The target was a peptidase C39-like domain-containing protein from Streptosporangiaceae: MFRLAVALALAAATWIASSAPADAATSYKLNFTQQSQQYSNWCWAATGNSVAAYYGYSYSQNQFCNLAFNRGVNTSCPNNQATLGNDQTAFRQIGINPGVYVYDYLTYAAIVREIDAERPIMARIQWTSGGGHMEVIYGYDKTSSYVYWGNPWPSSTRYNWSTYSYYVSNSSFFWTHSLDYIGA

The starting binder was a nanobody, numbered sequentially rather than by an antibody scheme: QVQLVESGGGLVQAGGSLRLSCAASGNTFSAALVGWYRQTPGSQRELVATIIWFSNGPAGNTNYVDSVKGRFTISGDNAKNTVYLQMSSLKPEDTAVYYCNLQEPTASATSYYNYWGQGTQVTVSS

Predicted complex (target, then binder):
């Protein structure tokens, strides 16, 4: 008799108390700070280190660069390009879940999922004029299907937005690779 | 590695039309920039047109050099792994060797693989 009443109360309490909020976010932006890259080939280091700083770590871009290549952390790291895989190595060394390396752009739903989970997304774009760049997606707005991203290039506008379809591809660039689930 | 094979070049009279094809083999695309360039003797290759290509096919985003806008159309067929250049209202100054190009991004921030076809001659007579 007594055990049956306790079991019913626990089951009811857990399910009712765990009901999802009625309010699904229409838009959300992370409290994300995009660093300006310190050297010409360090878009990967500036974006990766900005994500590390979002998770509360205090590394310089030079230290982040050395962690990405298993170098002495306070040595002078060369001004070289790197991959999202090198960012993953740095995250692993720091103690951040390195996430998942996706050889594609993400769906809008995946962007919403990541941002709602408090996770920045790393994106690699290709310029139609040749070459590439790295940026961080840190927000969305469903009203107009917007995405918000940080650009580490020193002379460019730091915080940007566009439609999702524009960010996926346009006359200037297209989105080729992603790192999601960082910190999961 | 990727191989690109152009076809469809030839001799055509001014005002005529020609369709170039570029068949890609030897890869499974990740995202790529695919395009046509042209070259006359003694000059550098000139961009003609590009199309953005994702794993699920062409994105529809295209770019053209001003001299061909309204006359040339780039398109793709994902089932055939082929990109096309439809050329209309051809002029003698369009005479060149036309090359297919594919830029396959690496995972690296700035680098990419750059593949070229062997070229196909287009000659526009007056």
């Amino acid at each position: 008799m007594f055990r049956l009443a306790v079991a019913l109360a626990l089951a009811a309490a857990t399910w009712i108390a765990s009901s999802a909020p009625a309010d699904a976010a229409t838009s959300y932006k992370l409290n994300f700070t995009q660093q300006s890259q310190q050297y010409s080939n360090w878009c990967w280091a500036a974006t990766g280190n900005s994500v590390a700083a979002y998770y509360g770590y205090s590394y310089s871009q030079n230290q982040f660069c050395n962690l990405a290549f298993n170098r002495g952390v306070n040595t002078s790291c060369p001004n070289n390009q790197a991959t999202l895989g090198n960012d993953q190595t740095a995250f692993r060394q720091i103690g951040i879940n390195p996430g998942v390396y996706v050889y594609d752009y993400l769906t809008y739903a995946a962007i919403v999922r990541e941002i709602d989970a408090e996770r920045p997304i790393m994106a690699r774009i290709q310029w139609t004029s040749g070459g590439g760049h790295m940026e961080v997606i840190y927000g969305y707005d469903k009203t107009s299907s917007y995405v918000y991203w940080g650009n580490p290039w020193p002379s460019s506008t730091r915080y940007n937005w566009s439609t999702y379809s524009y960010y996926v591809s346009n006359s200037s660039f297209f989105w080729t690779h992603s790192l999601d689930y960082i910190g999961a | 590695q990727v191989q690109l094979v152009e076809s469809g070049g030839g001799l055509v009279q001014a005002g005529g039309s020609l369709r170039l094809s570029c068949a890609a083999s030897g890869n499974t695309f990740s995202a790529a920039l695919v395009g046509w360039y042209r070259q006359t003797p003694g000059s550098q290759r000139e961009l003609v047109a590009t199309i953005i290509w994702f794993s699920n096919g062409p994105a529809g985003n295209t770019n053209y050099v001003d001299s061909v806008k309204g006359r040339f159309t780039i398109s793709g067929d994902n089932a055939k792994n082929t990109v096309y250049l439809q050329m209309s209202s051809l002029k003698p100054e369009d005479t060149a060797v036309y090359y297919c190009n594919l830029q396959e991004p690496t995972a690296s921030a700035t680098s990419y693989y750059n593949y070229w076809g062997q070229g196909t001659q287009v000659t526009v007579s007056s």

Nothing was measured at the bench; the structures and all effects on binding were computed.

The first candidate put serine in place of the binder's Ala107, alanine in place of Thr110 and histidine in place of Tyr112, all in CDR3. On the target, Ala107 had rested against Thr83 and Tyr101, Thr110 had hydrogen-bonded to Gln81, and Tyr112 had covered Gly130 and Gly131. On evaluation, this binder was predicted to bind more weakly than the template, meaning the best design so far, here the starting one. It could not be placed reliably on the target. Losing the threonine hydroxyl may have mattered, but the three edits could not be separated.

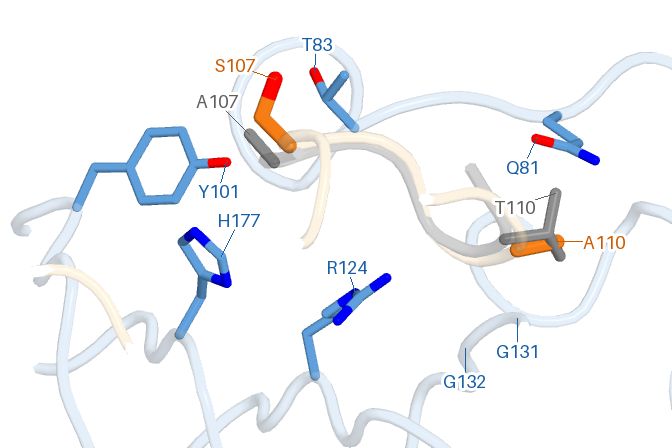
Serine in place of Ala107 and alanine in place of Thr110, with old side chains gray, new ones orange and target residues, including Gln81, Thr83 and Tyr101, blue. Here and below, any dashes link polar atoms that lie close in one sampled model; a bond that most other predictions lack is treated as absent in the text.

Next came serine in place of Phe54, a CDR2 residue whose ring lay among the target's Tyr105, Val168, Ser169 and Phe174. The binder bearing it was predicted to stick far worse than the template. No dependable pose emerged, but a small polar side chain would presumably leave that largely hydrophobic patch uncovered.

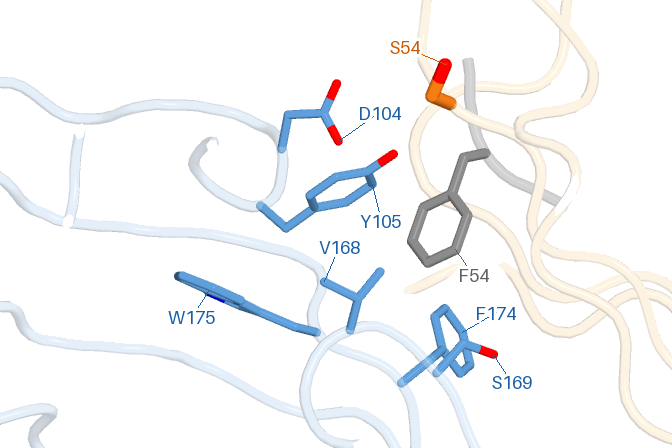
Serine in place of Phe54, with target Tyr105, Val168, Ser169 and Phe174.

Also in CDR2, phenylalanine was tried in place of Ile52, which touched the target's Ser169 and Phe174. Were this edit adopted, the target was expected to be held far more weakly. The modelled complex was too uncertain to read, though I suspect the ring was too bulky for the space isoleucine occupied.

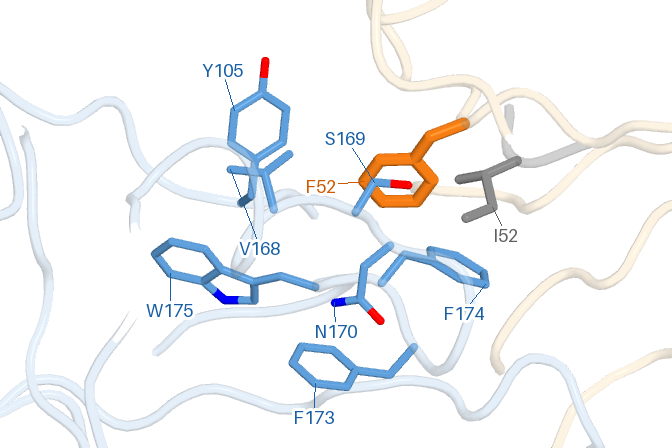
Phenylalanine in place of Ile52, near target Ser169 and Phe174.

In CDR1, valine went in place of Leu33, which leaned on the target's Thr128 and Phe174. The prediction placed this candidate far below the template. Its contacts could not be assigned with confidence. Valine is shorter and branches nearer the backbone, so it may have failed to reach the same surface.

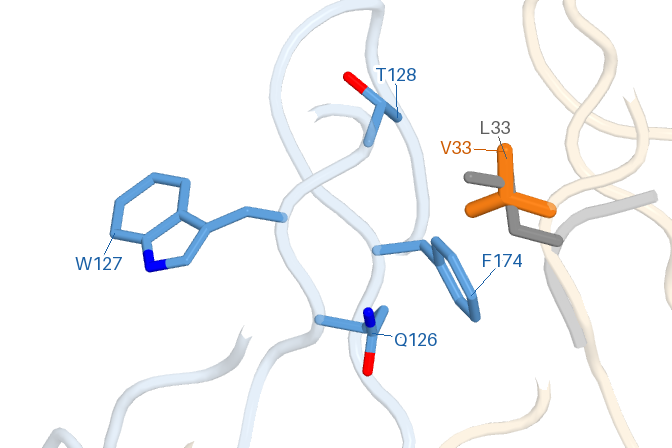
Valine in place of Leu33, beside target Thr128 and Phe174.

Another candidate combined arginine in place of Phe54 with threonine in place of both Ser111 and Tyr112. Phe54 had filled the target's hydrophobic patch, Ser111 had made backbone hydrogen bonds with its Gln81 and Arg124, and Tyr112 had lain over its glycines. As long as these edits were included, the binder was expected to underperform the template by a wide margin. There was no trustworthy pose. A charge in that patch seemed a likely liability, although either threonine could have contributed.

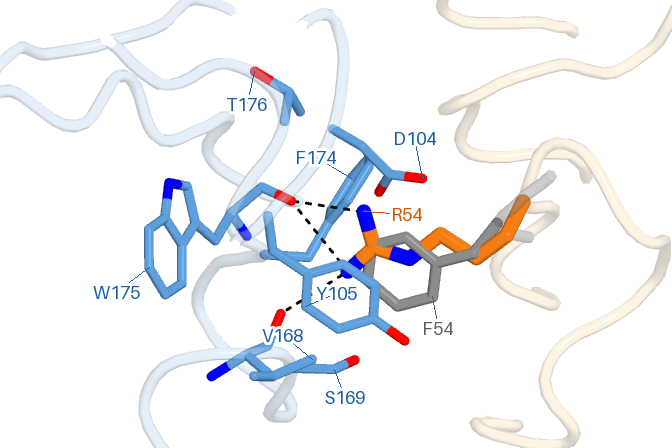
Arginine in place of Phe54, with target Tyr105, Val168 and Phe174.

Isoleucine was then put in place of Thr110, which bonded to the target's Gln81 through both backbone and side chain. This variant's predicted affinity was far lower than the template's. Its position on the target remained uncertain. Isoleucine keeps threonine's branching but adds bulk and lacks the hydroxyl, suggesting that the site favored a small hydrogen-bonding residue.

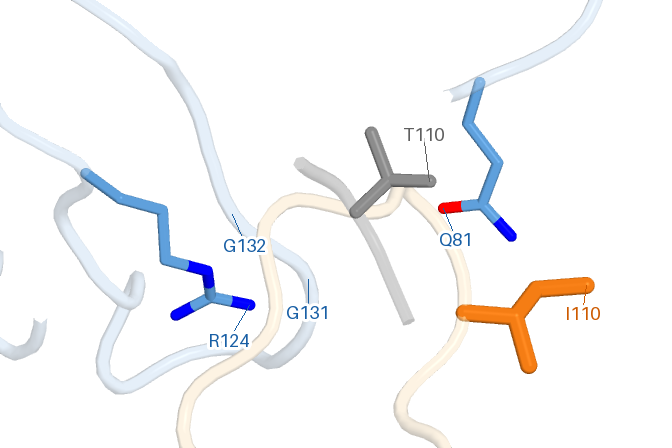
Isoleucine in place of Thr110, laid onto the template's pose, with target Gln81, Arg124 and Gly132.

The next candidate carried proline in place of Phe29 and arginine in place of Ser30 in CDR1, with aspartate in place of Ser108 in CDR3. Phe29 had made no lasting contact, Ser30 had grazed the target's Tyr103, and Ser108 had rested on its Gln81 with a backbone hydrogen bond to its Arg124. When evaluated, this binder was predicted to bind more strongly, and it became the template.

Pro29 still had no steady partner, Arg30 only brushed target Tyr103 and Asp104, and Asp108 kept serine's contacts. Nearby, the binder's Ala109 gained a backbone hydrogen bond to target Arg124, Thr110 settled against target Gly132, and Ser111 added a bond to target Gln81. CDR3 may have been better seated, but no single edit could take the credit.

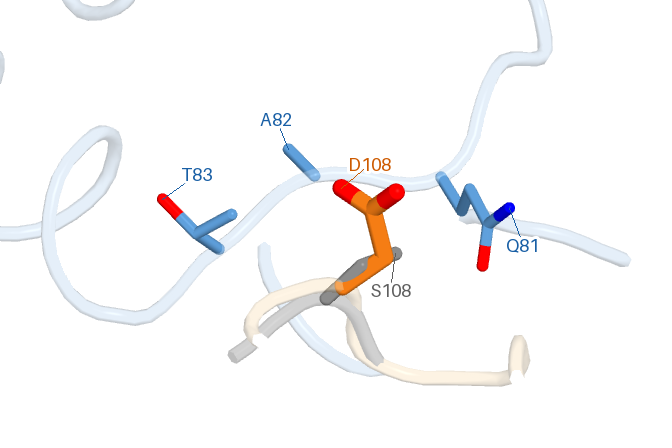
Aspartate in place of Ser108, with target Gln81, Ala82 and Thr83.

On that background, histidine alone was tried in place of Tyr112, which still covered the target's Gly130 and Gly131. The binder bearing it was predicted to stick better than the template, and was carried forward. His112 stayed against Gly130 and hydrogen-bonded to the backbone of Gly131, plausibly because glycine leaves its main chain accessible to a ring nitrogen. The binder's Arg30 now lay against target Tyr103, while Ala109 lost its bond to target Arg124. The first candidate's setback therefore probably reflected its other edits or its different background.

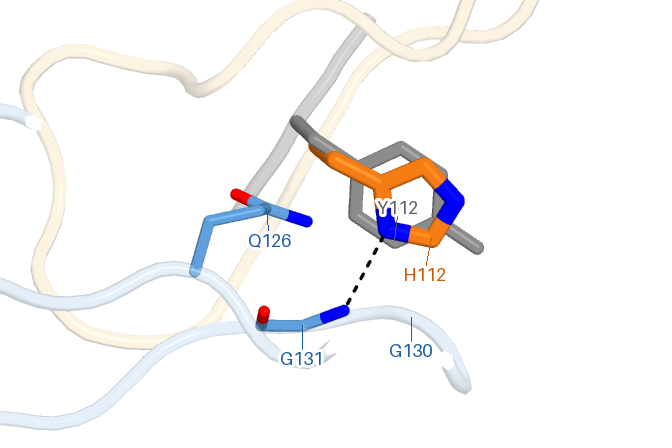
Histidine in place of Tyr112, with target Gln126, Gly130 and Gly131.

Valine followed in place of Pro105, a CDR3 residue nestled against the target's Gln126, Phe174 and Thr176. With this edit adopted, the target was expected to be held more weakly. Valine kept only Gln126. The binder's Asp108 also traded target Gln81 and Arg124 for Thr83, and Ala109 lost its backbone pairing with target Ala82. Proline's rigid ring probably both filled its site and steered the loop beyond it.

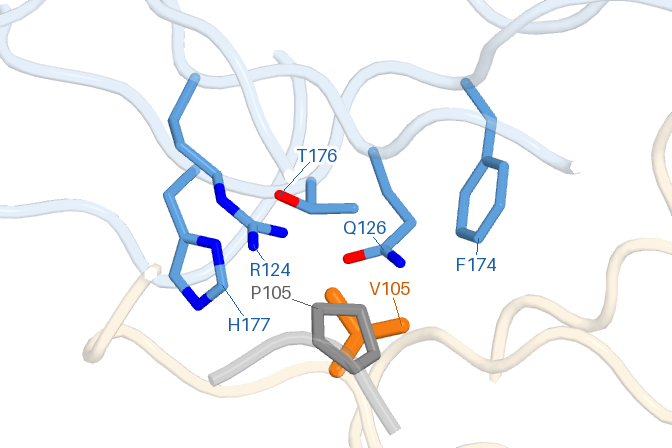
Valine in place of Pro105, with target Gln126, Phe174 and Thr176.

Near the start of CDR3, leucine went in place of Gln103, which had only skimmed the target's Gln126, Trp127, Thr128 and Gly130. The calculation placed this candidate far above the template, which it replaced. Leu103 packed against Gln126, and the binder's Thr106 gained a backbone hydrogen bond to target Arg124, while its Asn56 lost a bond to target Asp104. Leucine may have fitted the aliphatic part of Gln126 better than an underused amide did, though these modest changes hardly explained so large a gain.

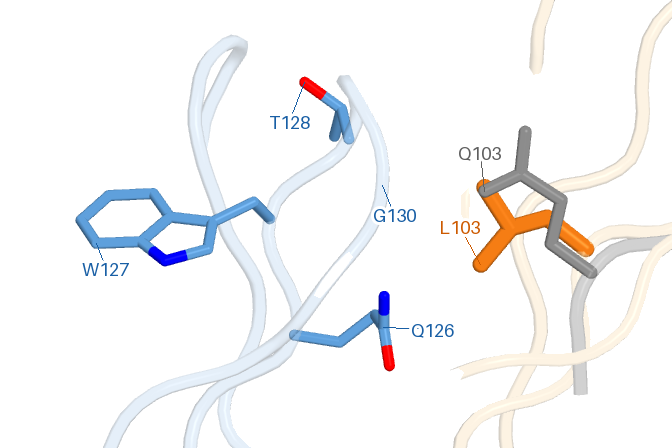
Leucine in place of Gln103, with target Gln126, Trp127 and Thr128.

Proline was next put in place of Thr110, which by now paired backbone to backbone with the target's Gly132 as well as bonding to its Gln81. So long as proline was present, the binder was predicted to fall far short of the template. Pro110 touched Gln81 but made none of those hydrogen bonds, consistent with having neither a hydroxyl nor an amide hydrogen. The binder's Ala107, Asp108 and Ala109 lost their respective holds on target Thr83, Gln81 and Ala82, which the return of Asn56's bond to target Asp104 apparently could not offset.

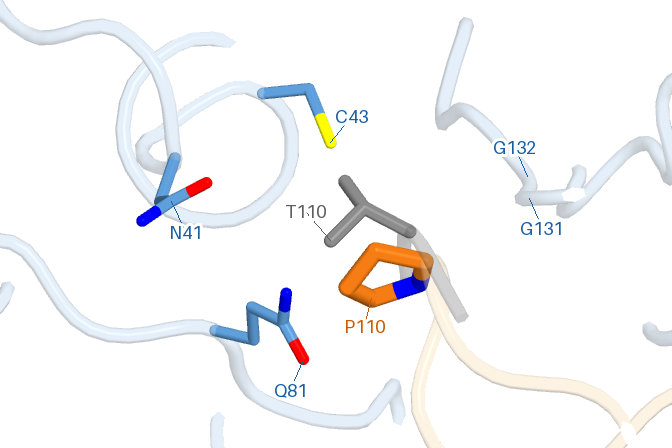
Proline in place of Thr110, with target Gln81 and Gly132.

Lysine was tried in place of Ala107, which sat against the target's Thr83. Computed affinity for this variant was lower than for the template. Lys107 kept Thr83 and added both packing and a hydrogen bond with target Tyr103, so the contacts did not explain the result. Restraining and partly desolvating a long, charged side chain may have cost more than it returned.

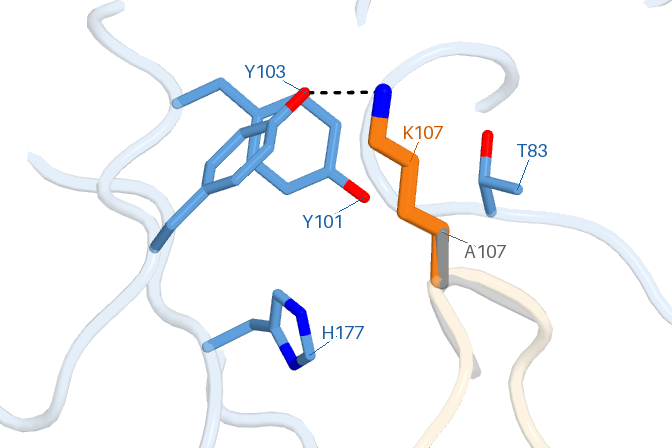
Lysine in place of Ala107, with target Thr83, Tyr101 and Tyr103.

Then came valine in place of Ile52, isoleucine in place of Phe54 and glutamate in place of Asp108. On the target, Ile52 had touched Phe174, Phe54 the whole hydrophobic patch, and Asp108 both Gln81 and Arg124. Once evaluated, this binder was predicted to bind more weakly than the template. Val52 and Glu108 preserved the old contacts, and CDR3 even gained some with target Thr83, Trp44 and Asn41. Ile54, however, barely reached target Tyr105, making the missing ring the likeliest cause, though it was not isolated here.

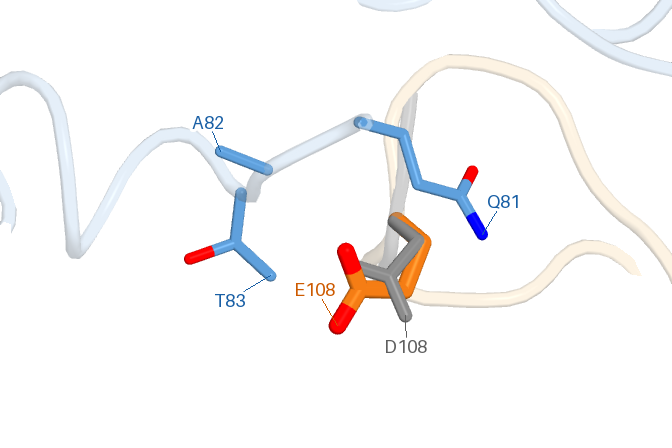
Glutamate in place of Asp108, with target Gln81, Ala82 and Thr83.

Another candidate had serine in place of Asp108, glycine in place of Ala109 and isoleucine in place of Thr110. The outer two had engaged the target's Gln81, while Ala109 had touched its Met134 and paired with the backbones of its Ala82 and His133. The binder bearing these edits was predicted to stick far worse than the template. Ser108 added a hydrogen bond to Gln81, and Gly109 kept the backbone pairing but lost Met134. Ile110 still paired with target Gly132 and lay against target Asn41 and Gln81, but no longer hydrogen-bonded to Gln81. Isoleucine had already fared badly alone, and glycine's flexibility may have added to the cost.

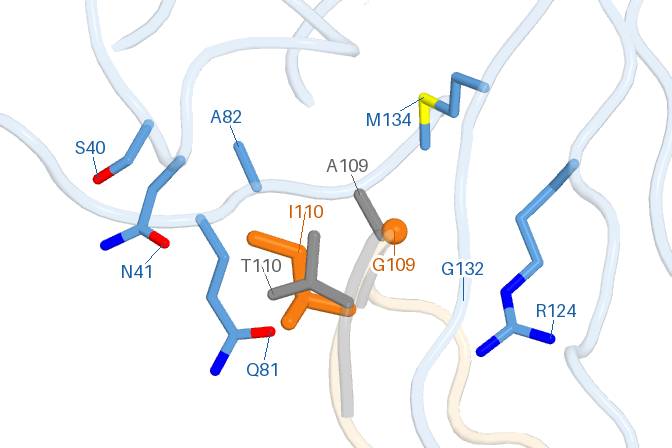
Glycine in place of Ala109 and isoleucine in place of Thr110, with target Asn41, Gln81, Gly132 and Met134.

Serine was restored in place of Arg30, which lay against the target's Tyr103. Were this reversal adopted, the target was expected to be held more weakly. Ser30 hydrogen-bonded to the backbone of Tyr103 instead, suggesting that a long side chain resting on the tyrosine was worth more than that bond.

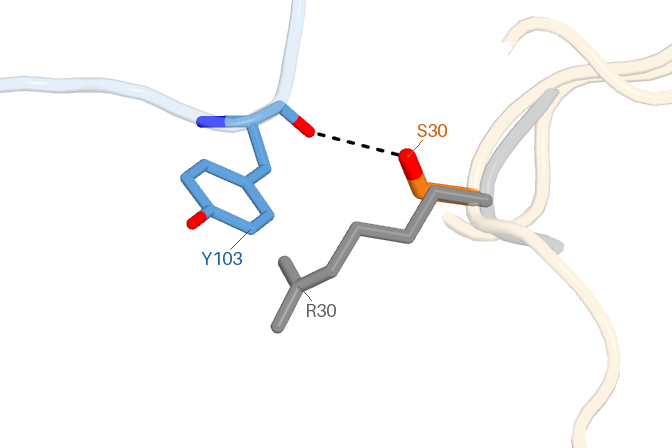
Serine in place of Arg30, beside target Tyr103.

The best design overall was the candidate that introduced Leu103, which also carried Pro29, Arg30, Asp108 and His112. It was predicted to bind far better than the starting nanobody, through a confidently modelled interface.

Its sequence was: QVQLVESGGGLVQAGGSLRLSCAASGNTPRAALVGWYRQTPGSQRELVATIIWFSNGPAGNTNYVDSVKGRFTISGDNAKNTVYLQMSSLKPEDTAVYYCNLLEPTADATSHYNYWGQGTQVTVSS

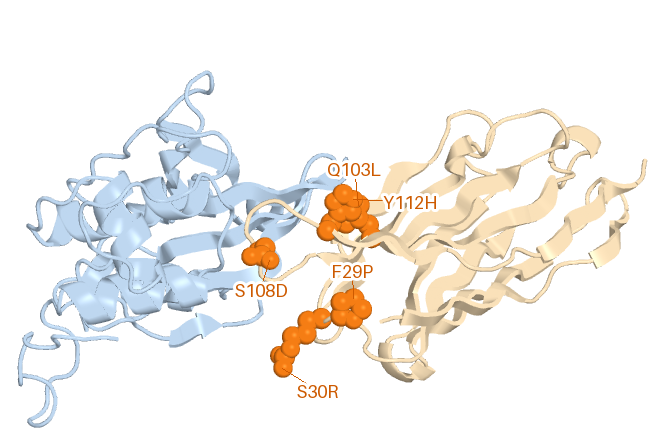
The final complex, with the target pale blue, the binder pale orange and side chains that differ from the start as orange spheres.

The predictions favored a closely fitted hydrophobic cluster around the target's Phe174, built from the binder's Ala31, Leu33, Ile52, Phe54 and Pro105. They also favored a CDR3 that paired with the target's backbone, with small alanines at 107 and 109 and a threonine at 110 bonding to target Gln81. Around that core, they preferred leucine at 103 against target Gln126, histidine at 112 by the target's glycines and arginine at 30 on target Tyr103. They argued against shortening the binder's Leu33, enlarging Ile52, removing the ring of Phe54 or Pro105, putting lysine at 107, or giving up the hydrogen bonds of Thr110.